A phenylalanine is the only aromatic residue at this site on the Hpt domain-containing protein from Kordiimonas. It shares a helical surface with methionines, valines, leucines and several polar or charged residues. The binder is a 122-residue nanobody (VHH), and every mutation is made in it. Nothing here is measured in a lab: the structures are predicted, and each effect is judged from the modelled interface.

Target: MGDTYPVFDESVFERMKSDVGDDVALMLLGSLQGEIGKGAVALRQHFIAQDYHMLENQAHALKSAVRSFGAMKLGEACLELEMAGKENRSWSELEQLLNDFESVSDETLSALKQ

Starting nanobody: QVQLVESGGGLVQAGASLRLSCAASGSISSGGIGAYGWYRQAPGKQRELVAAIRYKTDNTNYADSVKGRFTISRDRAKNMVYLQMNSLKPEDTAVYYCNFIQPADDSFENSWGQGTQVTVSS

Co-folded model of the target and the binder:
């Protein structure tokens, strides 16, 4: 594990392009952008509902998806939320992690549109 | 892991139609990020995308050379993927492969069938 996480590790995405071609890789990247948006909404909803289990599961799923494309900074934010949910940490701490996640999500979506 | 079996290839005259089928089985993520694809490879050429369809949304993508002639579709209940090929040309002659790609454990699971031969005579 590195000490810093890139917003978008392009070498990961370049490998996907070599495997399935540019058009399919870009199509899946568009799907990822949609899933980041939906996942962020769902995480906020689970936080409001104070549902640790649903928050943990949503964060886990999003973590795997974003890492697969090389969005490692957002993956780390997802991991922090996943662990905080699993460990039933305070909702004050979860709100801080969720605010940080939402900021990184916006940064990531901007980087993916390049 | 996903297993894919293609069928429906054969020898046809130019202008004819064929429908390729791909039976999919195994573990498919419900995360909404995945796609089926039909690729083809002619002798001495690189494998190229023909058509793709997103697993969750059914959004499609086609190679320019097949637009308007080929249609990718699915039967979700049967886990089948189809390629309807109309107005076939000799340059469509190739081995056609079914593909599925999905996120898996910080990487991708990229599954290929063994292929089915399509030969179009003039």
């Amino acid at each position: 594990m590195g000490d810093t996480y890139p917003v978008f590790d392009e070498s990961v995405f370049e490998r996907m392009k070599s495997d399935v071609g540019d058009d399919v890789a870009l199509m899946l990247l568009g799907s990822l952008q949609g899933e980041i948006g939906k996942g962020a909404v769902a995480l906020r909803q689970h936080f409001i509902a104070q549902d640790y289990h649903m928050l943990e599961n949503q964060a886990h799923a999003l973590k795997s998806a974003v890492r697969s494309f090389g969005a490692m900074k957002l993956g780390e934010a997802c991991l922090e939320l996943e662990m905080a949910g699993k460990e039933n940490r305070s909702w004050s701490e979860l709100e801080q992690l969720l605010n940080d996640f939402e900021s990184v999500s916006d940064e990531t979506l901007s980087a993916l549109k390049q | 892991q996903v297993q894919l079996v293609e069928s429906g290839g054969g020898l046809v005259q130019a202008g004819a139609s064929l429908r390729l089928s791909c039976a999919a089985s195994g573990s498919i993520s419900s995360g909404g990020i995945g796609a089926y694809g039909w690729y083809r490879q002619a002798p001495g050429k690189q494998r190229e995308l023909v058509a793709a369809i997103r697993y969750k949304t059914d959004n499609t993508n086609y190679a320019d050379s097949v637009k308007g002639r080929f249609t990718i579709s699915r039967d979700r209940a049967k886990n089948m993927v189809y390629l309807q090929m109309n107005s076939l040309k000799p340059e469509d002659t190739a081995v056609y492969y079914c593909n599925f790609i999905q996120p898996a454990d910080d990487s991708f699971e990229n599954s290929w069938g063994q292929g089915t031969q399509v030969t179009v005579s003039s």

Numbering runs sequentially along each chain and follows no antibody scheme. At the start, the nanobody's Ile33 (CDR1), Ile101 and Phe108 (both CDR3) cover hydrophobic parts of the site, and its Asp106 forms a salt bridge with the target's Arg67.

## Variant 1: G31I

On this prediction, G31I would make binding about the same. In CDR1, Gly31 only grazes the target's Glu35, while isoleucine rests against Glu35, Ala61 and Ala65. The extra contact brings no clear gain, so the starting design stays the running best.

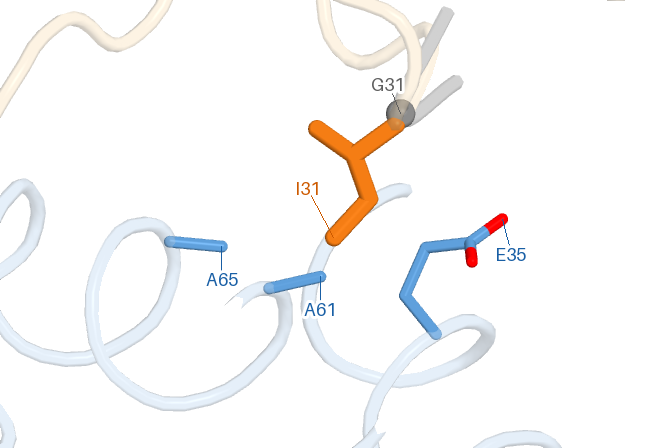
G31I beside the target's Glu35, Ala61 and Ala65, with the old side chain gray, the new one orange and target residues blue. Throughout, dashed lines are the polar contacts of just the one model drawn; the text counts only contacts that most of the models share.

## Variant 2: G31P, G34Y

The predicted grip of the G31P, G34Y variant loosens sharply. Pro31 brushes the target's Ala65 instead of Glu35, and Tyr34, like the glycine, hardly reaches its Leu28. Losing two flexible glycines may strain CDR1, though their effects cannot be separated.

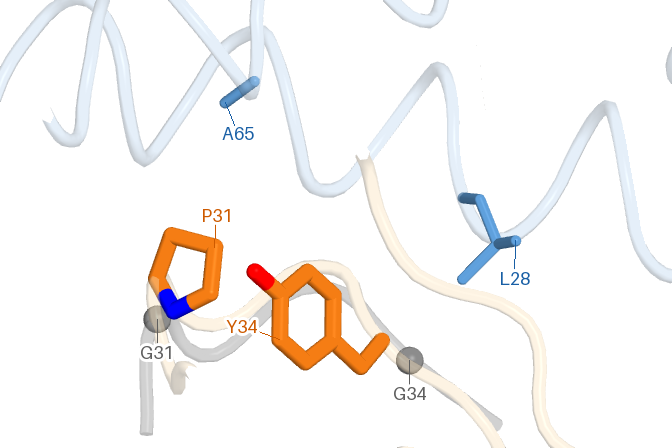
G31P and G34Y with the target's Leu28 and Ala65.

## Variant 3: I53P, N59D, D106S, F108N

Together, I53P, N59D, D106S and F108N greatly weaken the predicted interaction, and the model cannot place the nanobody reliably. CDR2's Ile53 and Asn59 had little target contact. The CDR3 mutations remove the charge that paired with the target's Arg67 and the ring that covered its Met16, Ser68 and Phe69, both plausible causes.

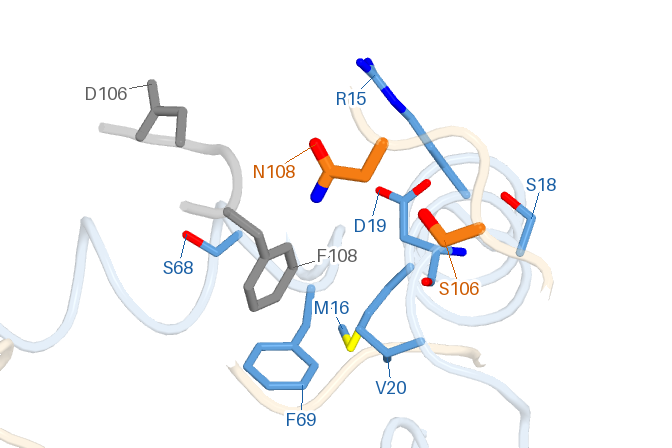
F108N and D106S laid onto the earlier pose, near the target's Met16, Ser68 and Phe69.

## Variant 4: I53M

The model classes I53M as roughly affinity-neutral. Ile53 has no consistent target contact, and methionine only skims the target's Met27. The nanobody's Ile33 also picks up the target's Leu28, but the running best is unchanged.

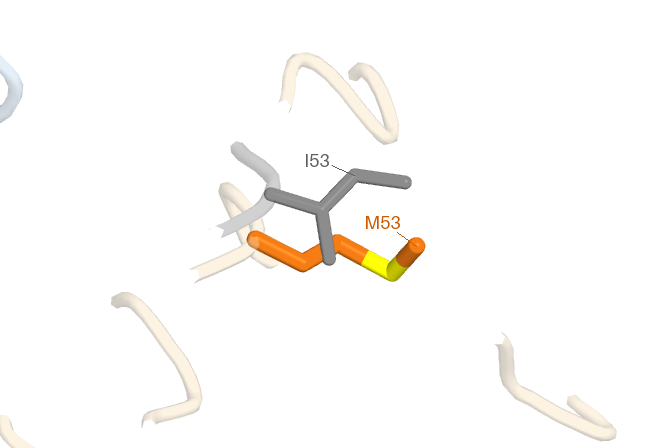
I53M, with no target residue close enough to draw.

## Variant 5: I33K

Swapped into the running best, I33K severely impairs predicted binding. Isoleucine lies against the target's Leu32, Glu35 and Phe69, whereas lysine forms a salt bridge with Glu35. That ion pair apparently cannot repay the lost hydrophobic packing, even with the nanobody's Arg54 now meeting the target's Leu28.

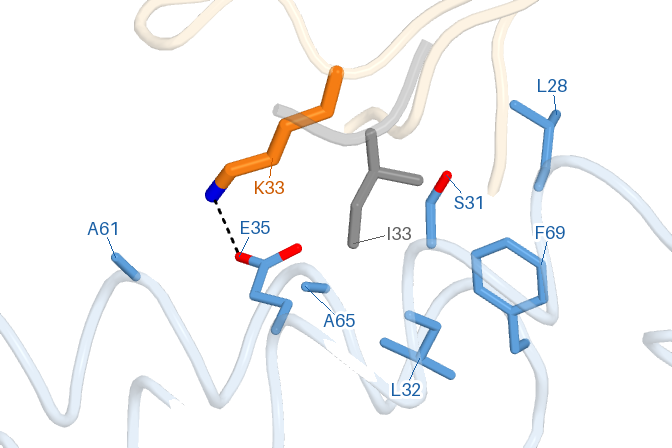
I33K among target residues including Leu32, Glu35 and Phe69.

## Variant 6: A35V, F108L

On this prediction, A35V with F108L would make binding stronger. In CDR1, Ala35 scarcely reaches the target's Met27 and Leu28, while valine nestles against both and Val24. Leu108 keeps only the target's Met16, and the nanobody's Tyr39 and Arg54 lose hydrogen bonds. Better hydrophobic filling by valine is a plausible reason, though neither mutation is tested alone. This becomes the running best.

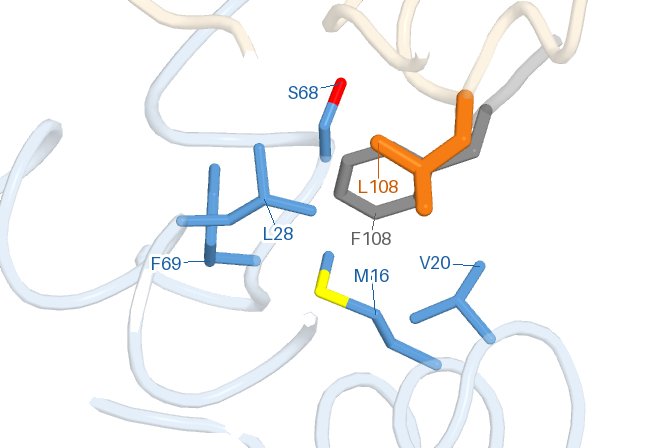
F108L with the target's Met16, Val20, Leu28, Ser68 and Phe69.

## Variant 7: I33G, V35M, A52L, K56H

The modelled grip of the I33G, V35M, A52L, K56H variant loosens drastically, and no dependable pose emerges. Glycine removes the side chain that covered the target's Leu32 and Phe69, while larger residues at 35 and 52 may crowd its Met27. Lys56 had only grazed the target's Glu35. No single mutation can be blamed.

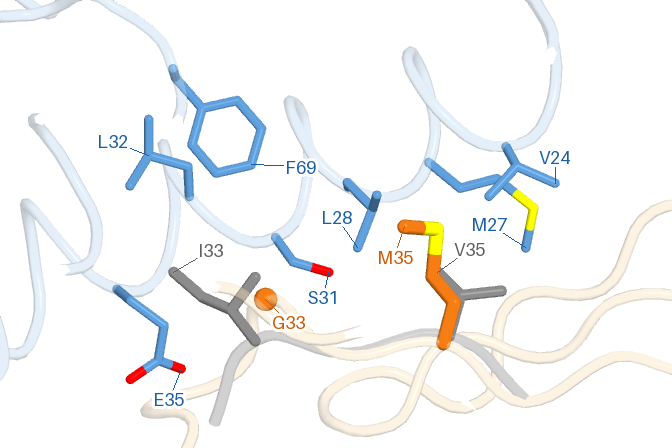
I33G and V35M laid onto the earlier pose, near the target's Met27, Leu28, Leu32 and Phe69.

## Variant 8: G32P, R54F

The pair G32P and R54F weakens the predicted interaction. Pro32 reaches the target's Glu35, where glycine had no steady contact, and CDR2's Phe54 adds Leu28 to the Met27 contact arginine made. However, the nanobody's Val35 and Ala52 lose Met27 and its Asn61 loses the target's Asp23, which may outweigh the gains.

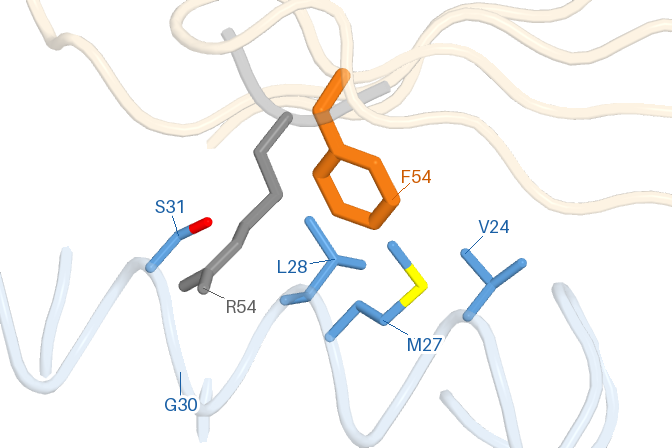
R54F near the target's Met27, Leu28 and Ser31.

## Variant 9: R54F, N110S

The model classes R54F with N110S as strongly affinity-reducing. Phe54 meets the target's Ser31 instead of Met27, and CDR3's Ser110 gives up asparagine's faint contact with Val20. The nanobody's Ile33 loses the target's Ser31, and its Val35 loses Val24 and Met27, suggesting that CDR1 sits less snugly.

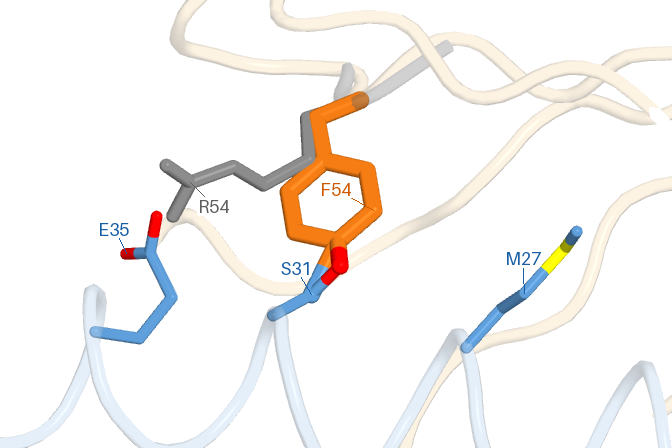
R54F with the target's Met27, Ser31 and Glu35, the old binder laid onto the new pose.

## Variant 10: S107E

Swapped into the running best, S107E barely alters predicted binding. This CDR3 position hydrogen-bonds to the target's Ser68 through its backbone, which either residue can do. The nanobody's Tyr39 regains its bond to the backbone of the target's Val20, but the running best stands.

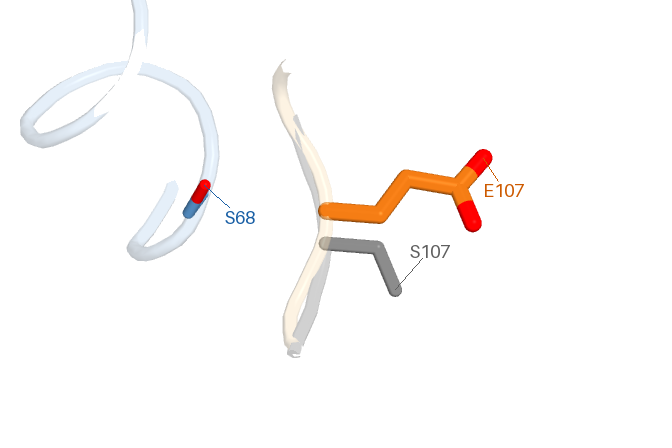
S107E beside the target's Ser68.

## Variant 11: G34I

On this prediction, G34I would make binding much weaker. Glycine lightly touches the target's Leu28 and Ser31, and isoleucine holds neither. Despite new hydrogen bonds elsewhere, the nanobody's Val35 loses the target's Val24 and its Asn61 loses Met27. As G34Y also appeared in a poor variant, the loop probably needs glycine's small size or flexibility here.

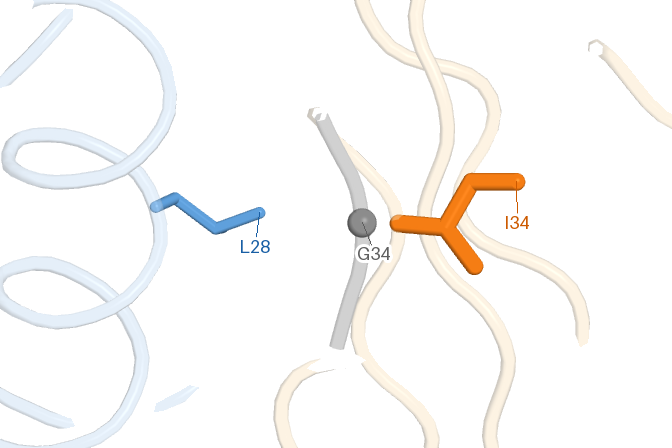
G34I with the target's Leu28.

## Variant 12: G31Y

The predicted grip of the G31Y variant neither tightens nor loosens appreciably. Tyrosine reaches well beyond glycine, lying against the target's Ala61, Ser64 and Ala65 and hydrogen-bonding to Ser64. The nanobody's Asp106 loses its salt bridge with the target's Arg67, perhaps cancelling the gain. The mutation is not kept.

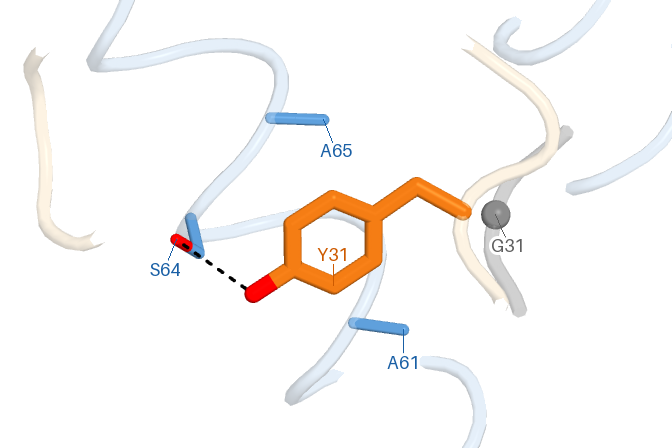
G31Y with the target's Ala61, Ser64 and Ala65.

## Variant 13: A52F, L108V

Combining A52F and L108V greatly weakens the predicted interaction and leaves the pose uncertain. Ala52 sat against the target's Met27, where a ring may not fit. Valine is shorter than Leu108 and may fall short of the target's Met16. Either could be responsible.

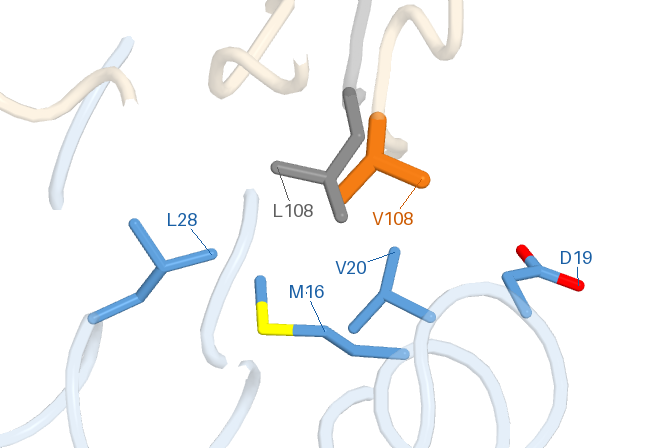
L108V near the target's Met16, Asp19, Val20 and Leu28.

## Variant 14: L108S

The model classes L108S as strongly affinity-reducing and finds no trustworthy pose. A small polar side chain replaces the leucine that covered the target's Met16. With poor results also accompanying asparagine and valine, this position seems to need a sizeable hydrophobic residue.

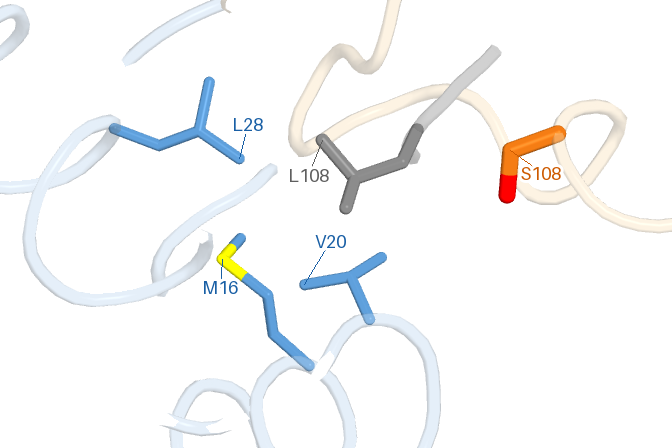
L108S laid onto the earlier pose, near the target's Met16, Val20 and Leu28.

## Variant 15: G32P, R54F, S107E, N110S

Swapped in together, G32P, R54F, S107E and N110S boost predicted binding. On the target, Pro32 gains Glu35, Phe54 keeps Met27, Glu107 keeps the backbone bond to Ser68, and Ser110 hydrogen-bonds to Asp19. The nanobody's Tyr39 recovers the target's Val20 and its Leu108 reaches Phe69, although Asn61 loses Asp23.

These mutations were neutral or harmful in smaller sets, so the gain appears to depend on the combination. Unlike in the earlier R54F variants, the nanobody's Val35 keeps its contacts. All four enter the running best.

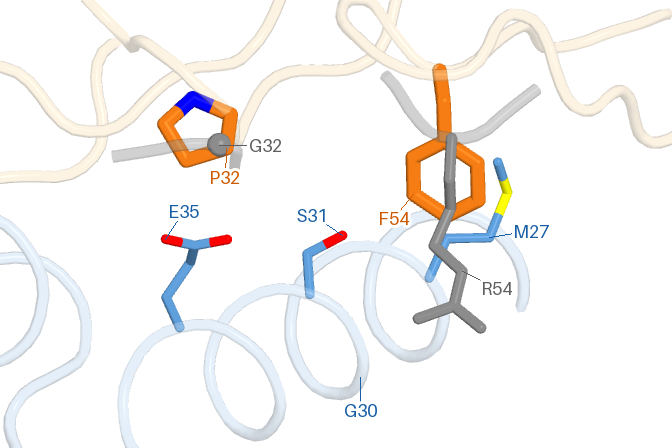
R54F and G32P with the target's Met27, Gly30, Ser31 and Glu35.

## Variant 16: P32A, G34T, I101M, D106N

On this prediction, P32A, G34T, I101M and D106N would make binding much weaker. The pose shifts. Ala32 still meets the target's Glu35 and Thr34 makes no steady contact, but Met101 loses the target's Leu28 and uncharged Asn106 forfeits the Arg67 salt bridge. The nanobody's Val35 also slips off the target's Val24 and Met27. Replacing Gly34 is again a suspect, among several.

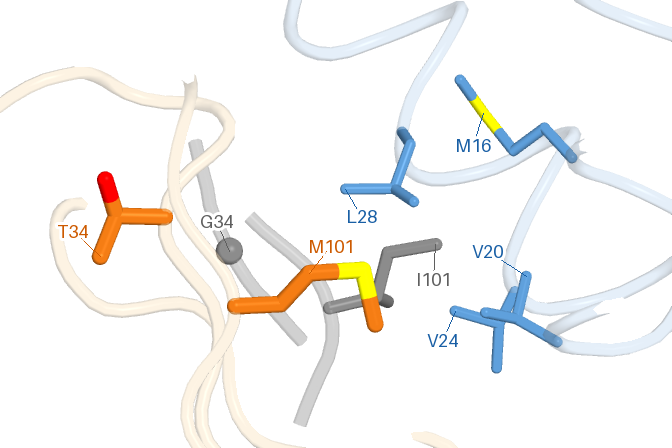
I101M and G34T with the target's Met16, Val20, Val24 and Leu28.

## Variant 17: Y55R

The predicted grip of the Y55R variant tightens. Neither tyrosine nor arginine at this CDR2 position touches the target consistently, so the contacts do not explain the gain. This becomes the running best.

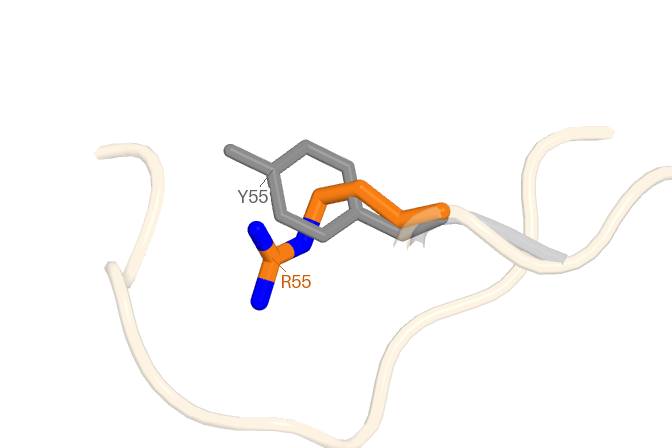
Y55R, with no target residue near enough to draw.

## Variant 18: P32V, I53L, D105S, S110R

The set P32V, I53L, D105S and S110R greatly weakens the predicted interaction, with no reliable pose. Ile53 and Asp105 had little or no target contact, but Pro32 rested against the target's Glu35 and Ser110 bonded to its Asp19. Arginine could pair with aspartate, yet may be too long here. The cause is not isolated.

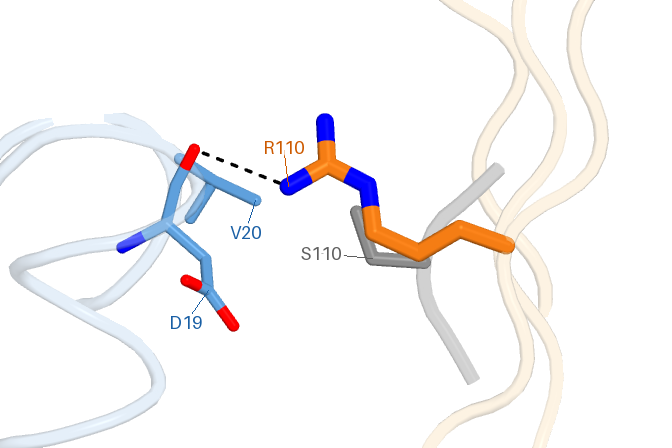
S110R with the target's Asp19 and Val20.

## What the target wants

The best design overall is variant 17, carrying G32P, A35V, R54F, Y55R, S107E, F108L and N110S. Its modelled interface is confident, and its predicted binding is far stronger than the starting design's.

Final nanobody: QVQLVESGGGLVQAGASLRLSCAASGSISSGPIGVYGWYRQAPGKQRELVAAIFRKTDNTNYADSVKGRFTISRDRAKNMVYLQMNSLKPEDTAVYYCNFIQPADDELESSWGQGTQVTVSS

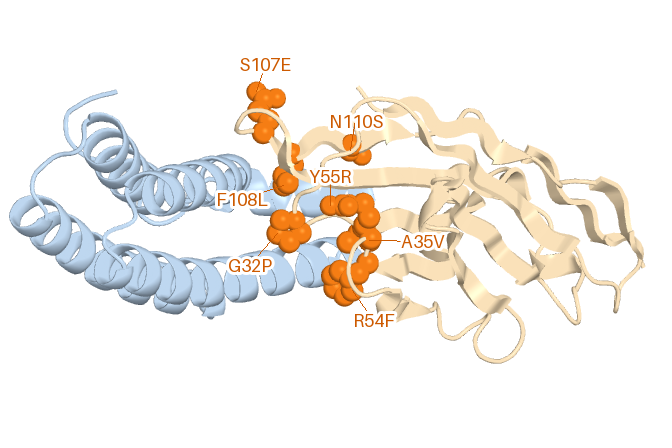
The final complex, with the target pale blue, the nanobody pale orange and side chains that differ from the start as orange spheres.

The predictions favor hydrophobic side chains across the middle of the site: the nanobody's Ile33 against the target's Leu32 and Phe69, Val35 against Val24, Met27 and Leu28, Ile101 against Val20 and Leu28, and Leu108 against Met16 and Phe69. A small Ala52 and an aromatic Phe54 flank the target's Met27, though Phe54 appears in an improvement only alongside Pro32, Glu107 and Ser110.

Around this core, the favored design has Asp106 paired with the target's Arg67, the backbone of residue 107 bonded to Ser68, Tyr39 bonded to the backbone of Val20, and Arg47, Ser110 and Trp112 bonded to Asp19. Arginine is preferred to tyrosine at 55, for no visible reason.

The predictions argue against replacing the nanobody's Gly34, putting lysine at 33 or placing a small polar residue at 108. Bulk at 52 and loss of the charge at 106 are also suspect, though tested only with other mutations. Extra contact from position 31 brings no clear benefit.